The target is the Transport-associated OB type 2 domain-containing protein from Helicobacter.

Target sequence: MNKLHGILESFTEQKGILRLFVRLDSIFSLQGFQPLQNVAQNVESQSHLFVLLLEDSAFVSHLLHQPLQLGFKENNIIVATKLKGIHNTFRAEILKITQDSLFARLTLASNYAENGTLNVLCTLDFVRHNGLKVGDSIFWHIPENEIMLFFDTKIYNLR

Starting minibinder sequence: GRETSVRETEDHQVIVRRLDETEETVRLRIYYSRLDADGEIVAAAQYEALVPAADLADLDDDGVVDYGLDLMREAGIPVN

Predicted complex (target, then binder):
């Protein structure tokens, strides 16, 4: 399970269909280790996700401008060497490739992911066809309806 | 390759990429990853800076990794 942290910036709702706009925050800690992003100030530090839920606004209205934890499965992520024109699309560099007989697991760098990494399951053919290696860049995309919402530390109310 | 320098030990991995290289400047992108006992990445940090090309001219891969680690330390990122 990949996990990201963000803040609910806004939402729209129509007849039980709720679309969230979540600002992703870079939250990364490793035993007092706090990486700095873009200290040379050469890259934008903010990114966003759209999240689609089959819920009404009462589900999230109290969460407006509050922290959220977002999760998605590594097998629901789409990867490509080129990808344009759709939301929830990010460029990332490959930190590790782990291969089995039919599949490859890509560990991608992410400033927004818990512990600084995302995992993606793809076919071994994708890796081989594109000659992918550690240090290469790819695009990853998560469909808006494949993102789960989690409330950390609160024992009540999210059903 | 020449554009990527890598060091891996039992407890961490460092990847340094050279991007947008000119005669005067290089954009370095550094990834520092902590490894568990099974060699899995349990956390990663990244940093990017524009540096003089001359600073890298005579460095081998280990020298480029050390250069990148020093940049991260100067930026306040505690790396080994």
């Amino acid at each position: 399970m990949n996990k990201l942290h963000g803040i609910l910036e806004s939402f729209t709702e129509q007849k039980g269909i709720l679309r969230l706009f979540v600002r992703l925050d870079s939250i990364f800690s490793l035993q007092g280790f706090q990486p700095l992003q873009n200290v040379a100030q050469n890259v934008e530090s903010q990114s966003h996700l759209f999240v689609l839920l089959l819920e009404d606004s009462a589900f999230v209205s109290h969460l407006l401008h509050q922290p959220l934890q977002l999760g998605f499965k590594e097998n629901n992520i789409i990867v490509a060497t080129k990808l344009k024109g759709i939301h929830n699309t990010f460029r990332a560099e490959i930190l590790k490739i782990t291969q089995d007989s039919l599949f490859a697991r890509l560990t991608l760098a992410s400033n927004y992911a818990e512990n600084g990494t995302l995992n993606v399951l793809c076919t071994l053919d994708f890796v081989r066809h594109n000659g992918l290696k550690v240090g290469d860049s790819i695009f990853w995309h998560i469909p808006e309806n494949e993102i789960m919402l989690f409330f950390d530390t609160k024992i009540y109310n999210l059903r | 390759g020449r554009e990527t320098s890598v060091r891996e030990t039992e407890d961490h991995q460092v990847i340094v990429r050279r991007l947008d290289e000119t005669e005067e400047t290089v954009r370095l992108r550094i990834y520092y990853s902590r490894l568990d006992a099974d060699g899995e990445i349990v956390a990663a940090a990244q940093y990017e800076a524009l540096v003089p090309a001359a600073d890298l001219a005579d460095l081998d891969d280990d020298g480029v990794v050390d250069y990148g680690l020093d940049l991260m330390r100067e930026a306040g990122i505690p790396v080994n």

All structures and binding outcomes here are computed predictions, with no affinity measurements behind them.

## Variant 1: R17K

Arg17, on the binder's second strand, forms a salt bridge with target Glu93 and lies against target Gly135, hydrogen bonding to its backbone. Changing it to lysine is predicted to improve binding.

Lys17 keeps these interactions and also rests against Glu93, while binder Arg29 stops doing so. The shorter cation may simply fit here more easily. R17K becomes the reference, the best design so far, on which further mutations are built and judged.

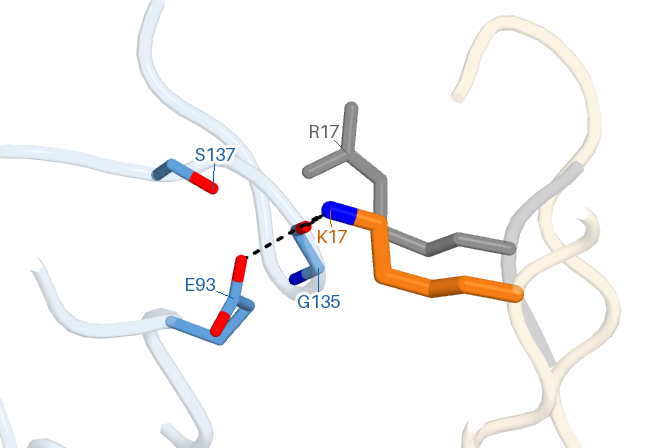
R17K, with the old side chain in gray, the new one in orange, and target Glu93, Gly135 and Ser137 in blue. Here and below, any dashes link polar atoms that lie close in one sampled model; the description keeps to bonds found in a majority of the models.

## Variant 2: L50M

Binder Leu50, on strand 4, has no lasting contact with the target. With methionine there, the variant scores about level with the reference and is not kept.

Met50 also stays off the target, which probably explains the tolerance. Elsewhere, binder Arg34 and Ala43 reach target Gly32 and Phe33 respectively, to no evident benefit.

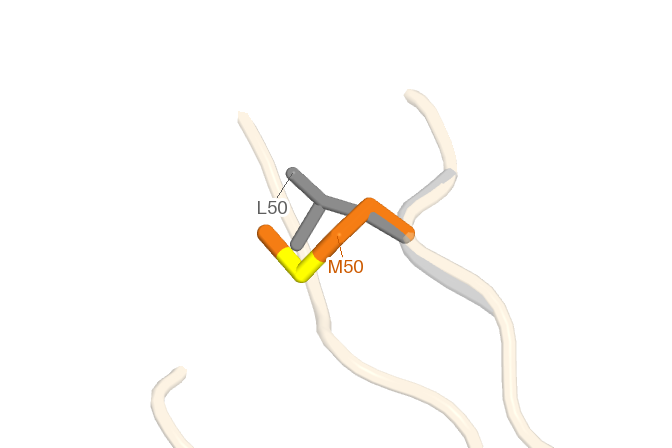
L50M, with the old binder overlaid on the new pose and no target residue near enough to draw.

## Variant 3: Q13L/V14I/A44P

On binder strand 2, Gln13 hydrogen bonds to the backbone of target Leu95, while Val14 makes no consistent contact. Binder Ala44, on strand 4, shares a backbone hydrogen bond with target Asn115. Together, the mutations leave predicted binding about unchanged, and the reference stays.

The binder shifts, with Leu13 only grazing target Leu95 and Lys96, and Pro44 settling against target Gly116 and Thr117. Proline has no backbone NH to donate, so new packing may be offsetting lost hydrogen bonding.

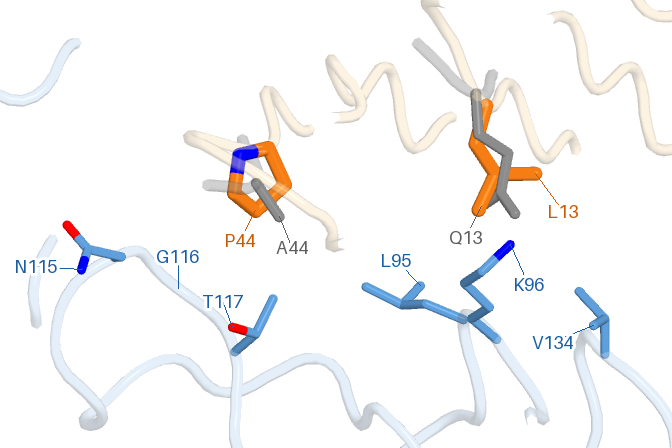
A44P and Q13L, with target Leu95, Lys96, Asn115, Gly116, Thr117 and Val134.

## Variant 4: Q13L

This time binder Gln13, which bonds to the target Leu95 backbone, is replaced alone. The mutation is predicted to weaken binding and is dropped.

Leu13 just brushes Leu95, and binder Ile77 and Pro78 leave target Phe33, although binder Glu8 gains a salt bridge to target Lys96. The missing hydrogen bond is a likely cost, for which the accompanying mutations in variant 3 apparently compensate.

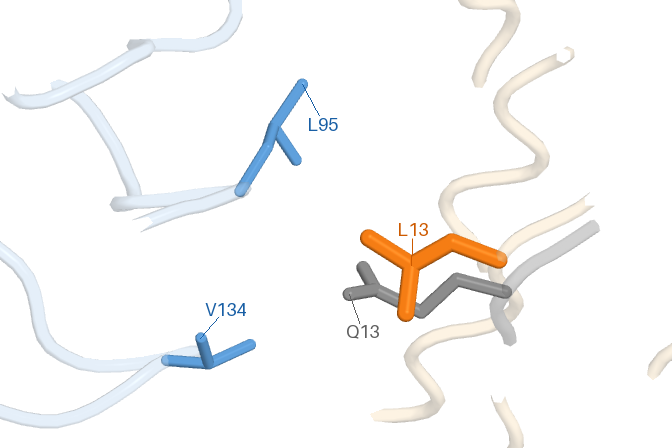
Q13L beside target Leu95 and Val134.

## Variant 5: K17E

Binder Lys17 pairs with target Glu93 and bonds to the backbone of target Gly135. With glutamate in its place, the variant scores far below the reference.

No reliable pose emerges, so there are no new contacts to inspect. A carboxylate would presumably repel Glu93, and it cannot donate a hydrogen bond to a backbone carbonyl. Lysine stays.

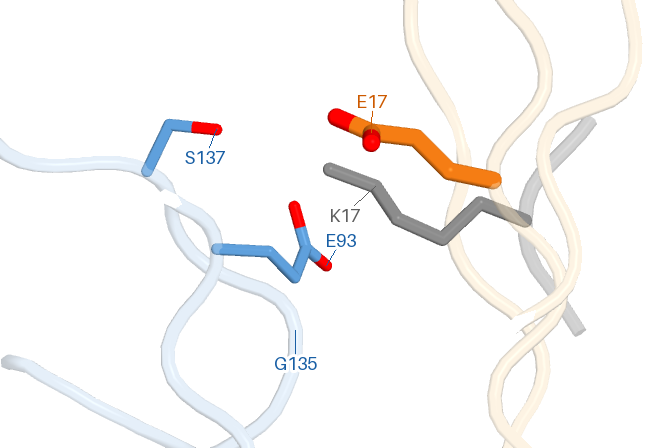
K17E with target Glu93, Gly135 and Ser137.

## Variant 6: G76L

Gly76 lies in a binder loop and has no persistent target partner. Leucine here makes little difference to the score and is not adopted.

Leu76 lies against target Phe33 and Gln34, and binder Met72 also reaches Phe33, but binder Ile77 and Pro78 lose that ring. This looks like an even trade of hydrophobic contacts.

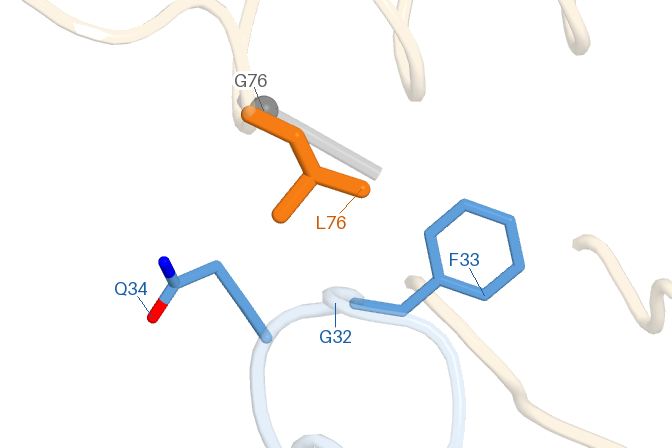
G76L next to target Gly32, Phe33 and Gln34.

## Variant 7: L50N

Binder Leu50, which does not engage the target, now becomes a polar asparagine. Predicted binding is essentially the same, so the reference stands.

Asn50 finds no target partner either, though binder Ala43 again meets target Phe33. Since both methionine and asparagine are tolerated, this position seems to matter little to the interface.

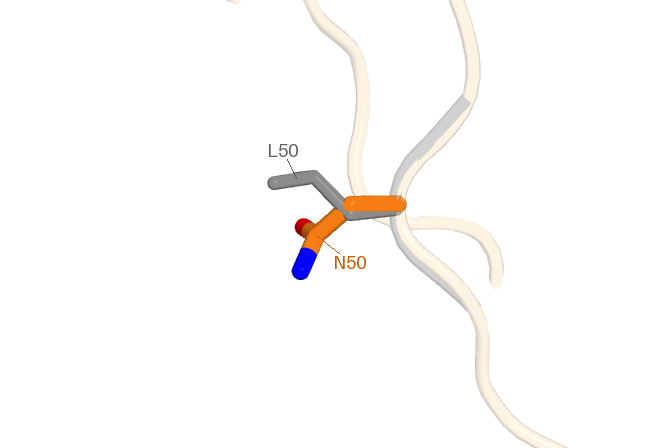
L50N, with the old binder superposed on the new pose and no target residue within drawing range.

## Variant 8: K17G/A43K/A44G

In the reference, binder Lys17 engages target Glu93 and Gly135, while binder Ala43 skims target Asn115 and binder Ala44 bonds to its backbone. The combination is predicted to impair binding severely and is discarded.

The binder cannot be placed with confidence. Glycine removes the side chain at 17 and may loosen the strand at 44, but neither effect can be separated from that of the new Lys43.

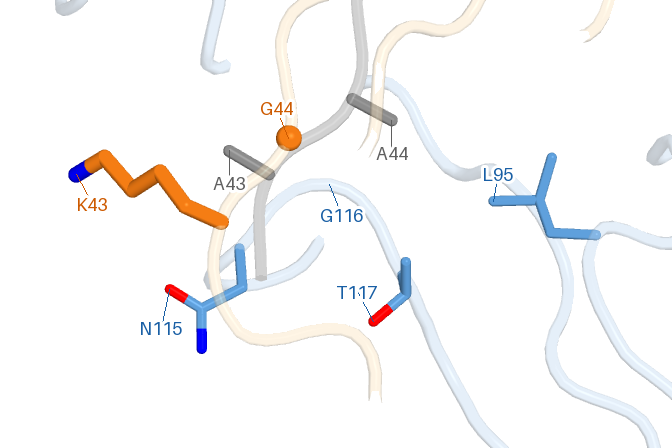
A44G and A43K, with target Leu95, Asn115, Gly116 and Thr117.

## Variant 9: I15F/K17E/Y31F

Binder Ile15, on strand 2, touches target Leu95 and Val134, and binder Lys17 pairs with target Glu93. On binder strand 3, Tyr31 hydrogen bonds to Glu93 and packs against target Glu93, Leu95 and Ala109. By the score, this variant is far inferior, and the reference is retained.

The modelled pose is too uncertain to interpret. K17E causes a large drop by itself and could account for this one, so little can be concluded about either phenylalanine.

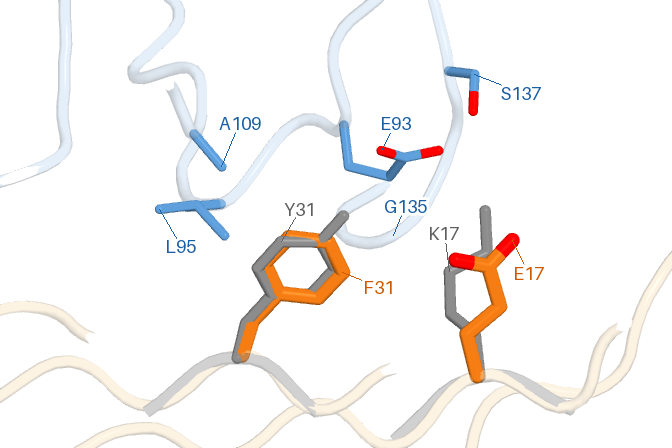
Y31F and K17E, with the variant overlaid on the earlier pose beside target Glu93, Leu95, Ala109, Gly135 and Ser137.

## Variant 10: Q46P

Gln46, on binder strand 4, lies against target Asn111 and hydrogen bonds to it. Proline is predicted to boost binding greatly.

Pro46 sits against target Phe28 instead. Binder Glu8 also gains a salt bridge to target Lys96, while binder Pro78 leaves target Phe33. Proline often disrupts strands, but its ring packs well on aromatic side chains, and that may be worth more here than a hydrogen bond that competes with water. R17K/Q46P is the new reference.

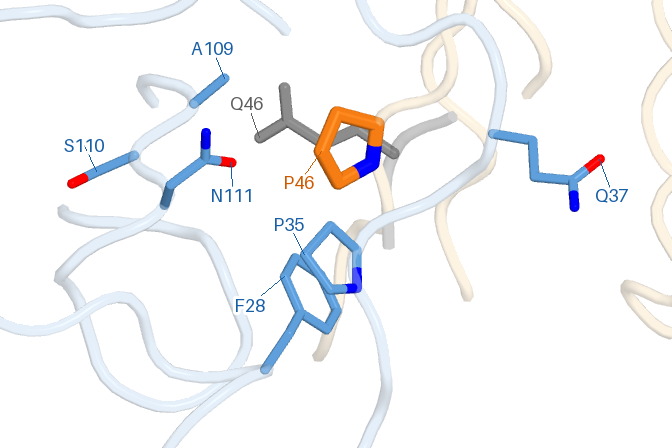
Q46P among target Phe28, Pro35, Gln37, Ala109, Ser110 and Asn111.

## Variant 11: I15V/L19V/A44S

Binder Ile15 contacts target Leu95 and Val134, while Leu19, further along the same strand, has no regular partner. Binder Ala44 bonds to the backbone of target Asn115. The variant scores above the reference and replaces it, so all three mutations carry forward.

The pose moves. Val15 keeps only Val134, Val19 remains off the target, Ser44 preserves the backbone bond, and binder Tyr47 loses target Leu36. These contacts do not explain the gain, and no single mutation can be credited.

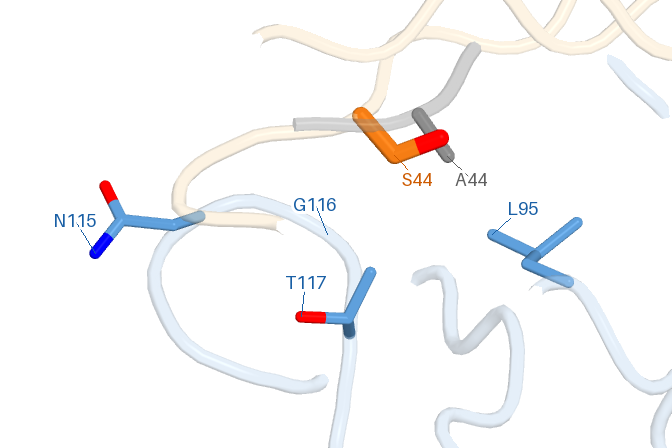
A44S with target Leu95, Asn115, Gly116 and Thr117.

## Variant 12: K17N/R29I/Y31S

These binder residues converge on target Glu93: Lys17 and strand 3's Arg29 through salt bridges, and Tyr31 through a hydrogen bond. Replacing them together is predicted to diminish binding sharply, so the reference holds.

No trustworthy pose is found. Dismantling the polar network around Glu93 while removing the tyrosine ring is a plausible cause, though each mutation's share is unknown.

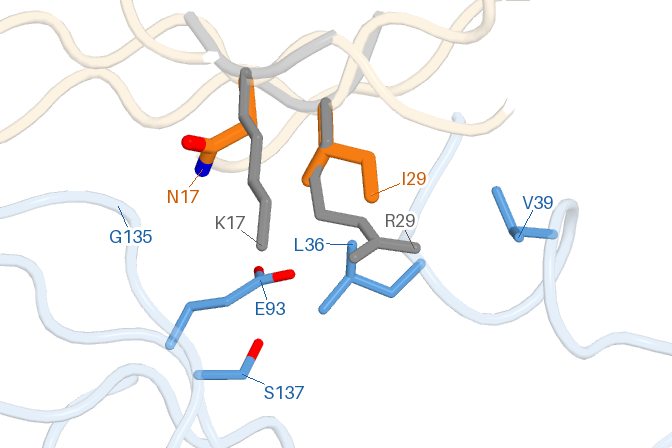
K17N and R29I, with the variant placed on the earlier pose near target Leu36, Val39, Glu93, Gly135 and Ser137.

## Variant 13: Q13W

Binder Gln13, still bonded to the target Leu95 backbone, becomes tryptophan. The result is roughly a tie with the reference, which stays.

Trp13 retains the bond and leans on target Lys96, and binder Thr4 reaches target Val134. In exchange, binder Glu8 loses its salt bridge to Lys96 and binder Ile41 leaves Leu95. Unlike leucine, tryptophan has a side-chain hydrogen bond donor, which may be why it is tolerated on its own.

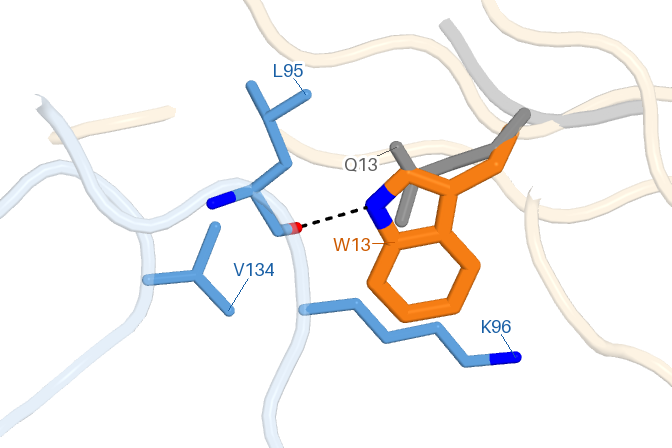
Q13W alongside target Leu95, Lys96 and Val134.

## Variant 14: Y31V

Binder Tyr31 covers target Leu95 and Ala109 while both touching and hydrogen bonding to target Glu93. The valine variant scores far below the reference and is set aside.

Val31 still meets Leu95 and Ala109 but not Glu93. The binder repositions, losing its Lys17 salt bridge to Glu93 and its Val15 contact with target Val134. New contacts from binder Arg34 and Glu40 do not make up the difference. Tyrosine's reach therefore seems to help hold the surrounding interface in place.

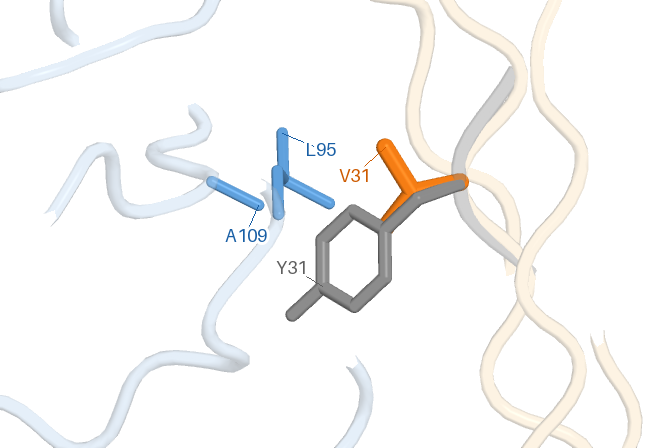
Y31V, with the old binder overlaid on the new pose beside target Leu95 and Ala109.

## Variant 15: V42I

Val42, on binder strand 4, makes only glancing contact with target Asn115. Isoleucine has no appreciable effect on predicted binding and is not carried forward.

Ile42 touches Asn115 just as lightly, so the extra carbon apparently finds nothing to fill.

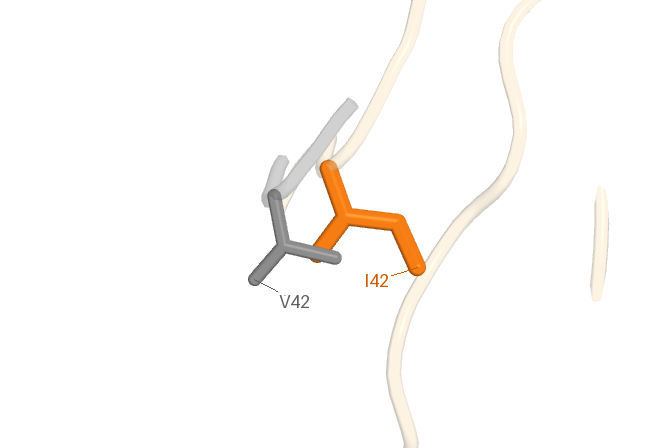
V42I, with no target residue close enough to show.

## Variant 16: Y31H

Binder Tyr31, spanning target Glu93, Leu95 and Ala109, is exchanged for another aromatic residue, histidine. This is predicted to weaken binding substantially, and tyrosine remains.

His31 keeps a hydrogen bond to Glu93 and contact with Leu95, but no longer packs against Glu93 or Ala109. Taken with Y31V, this suggests that neither the bond nor partial packing suffices, and that tyrosine suits the site by supplying the bond and full coverage together.

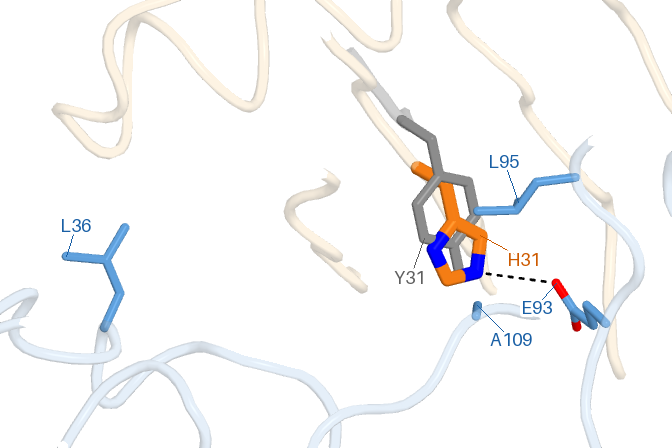
Y31H with target Leu36, Glu93, Leu95 and Ala109.

## Variant 17: E40D

In the current reference, Glu40 reaches from a binder loop to form a salt bridge with target Arg105. Aspartate scores about the same and is not taken up.

The shorter Asp40 hardly reaches Arg105. The bridge evidently adds little, perhaps because a loop carboxylate is nearly as well satisfied by water.

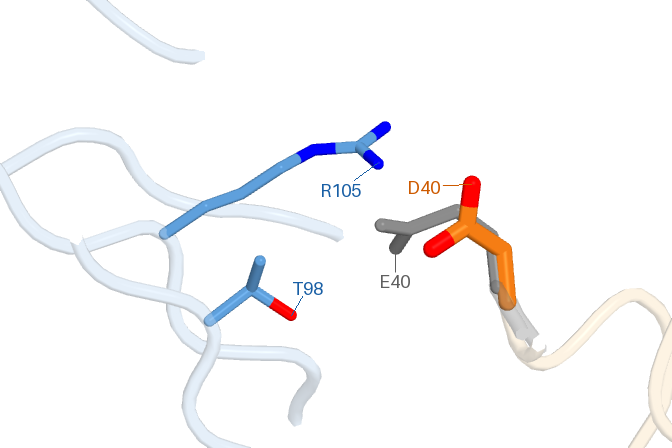
E40D near target Thr98 and Arg105.

## Variant 18: K17L

Binder Lys17 lies against target Glu93 and Gly135, with a salt bridge to the former and hydrogen bonds to the Gly135 backbone and target Ser137. Leucine scores on a par with the reference, which is kept.

In a shifted pose, Leu17 preserves the packing but none of the polar interactions. A positive charge thus appears dispensable in this background. Leucine may break even because it fills the space without the cost of stripping water from a charged group.

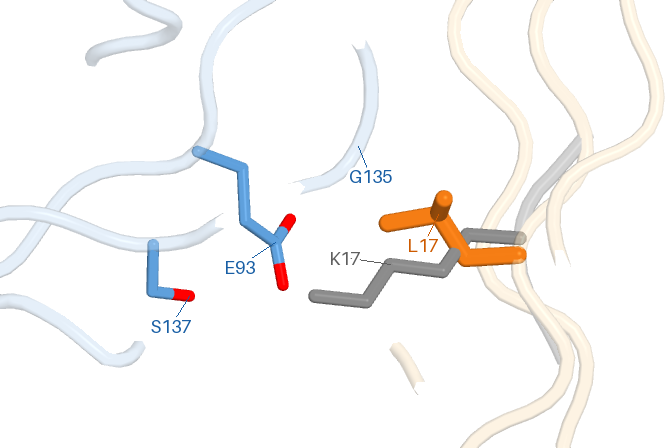
K17L with target Glu93, Gly135 and Ser137.

## What the predictions favor

The best design overall is variant 11, which carries I15V/R17K/L19V/A44S/Q46P. It scores far above the starting design, and its interface is predicted with confidence.

Final sequence: GRETSVRETEDHQVVVKRVDETEETVRLRIYYSRLDADGEIVASAPYEALVPAADLADLDDDGVVDYGLDLMREAGIPVN

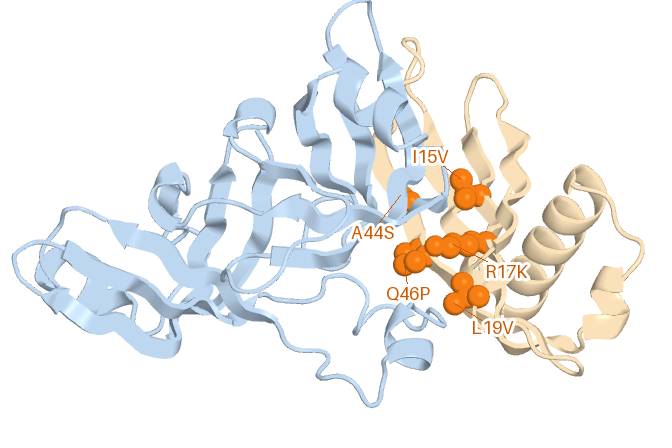
The whole final complex, with the target in pale blue, the binder in pale orange and the side chains that differ from the start as orange spheres.

The predictions favor a binder organized around target Glu93 and the neighboring Leu95 and Ala109. Binder position 31 calls for tyrosine, with both its ring and its hydroxyl engaged. Position 17 suits a side chain that packs against target Glu93 and Gly135 without a negative charge: lysine is preferred to arginine, and leucine matches lysine in the final background. Binder Arg29 also pairs with Glu93, though it is never tested alone.

Elsewhere on the binder, the predictions favor proline at 46 against target Phe28 and a hydrogen bond donor at 13 for the target Leu95 backbone. Binder Val15, Val19 and Ser44 are supported only as a group, while positions 40, 42, 50 and 76 tolerate the substitutions tried. For predicted binding, the changes to avoid are glutamate at 17, valine or histidine at 31, leucine alone at 13, and replacing the binder's Glu93 partners all at once.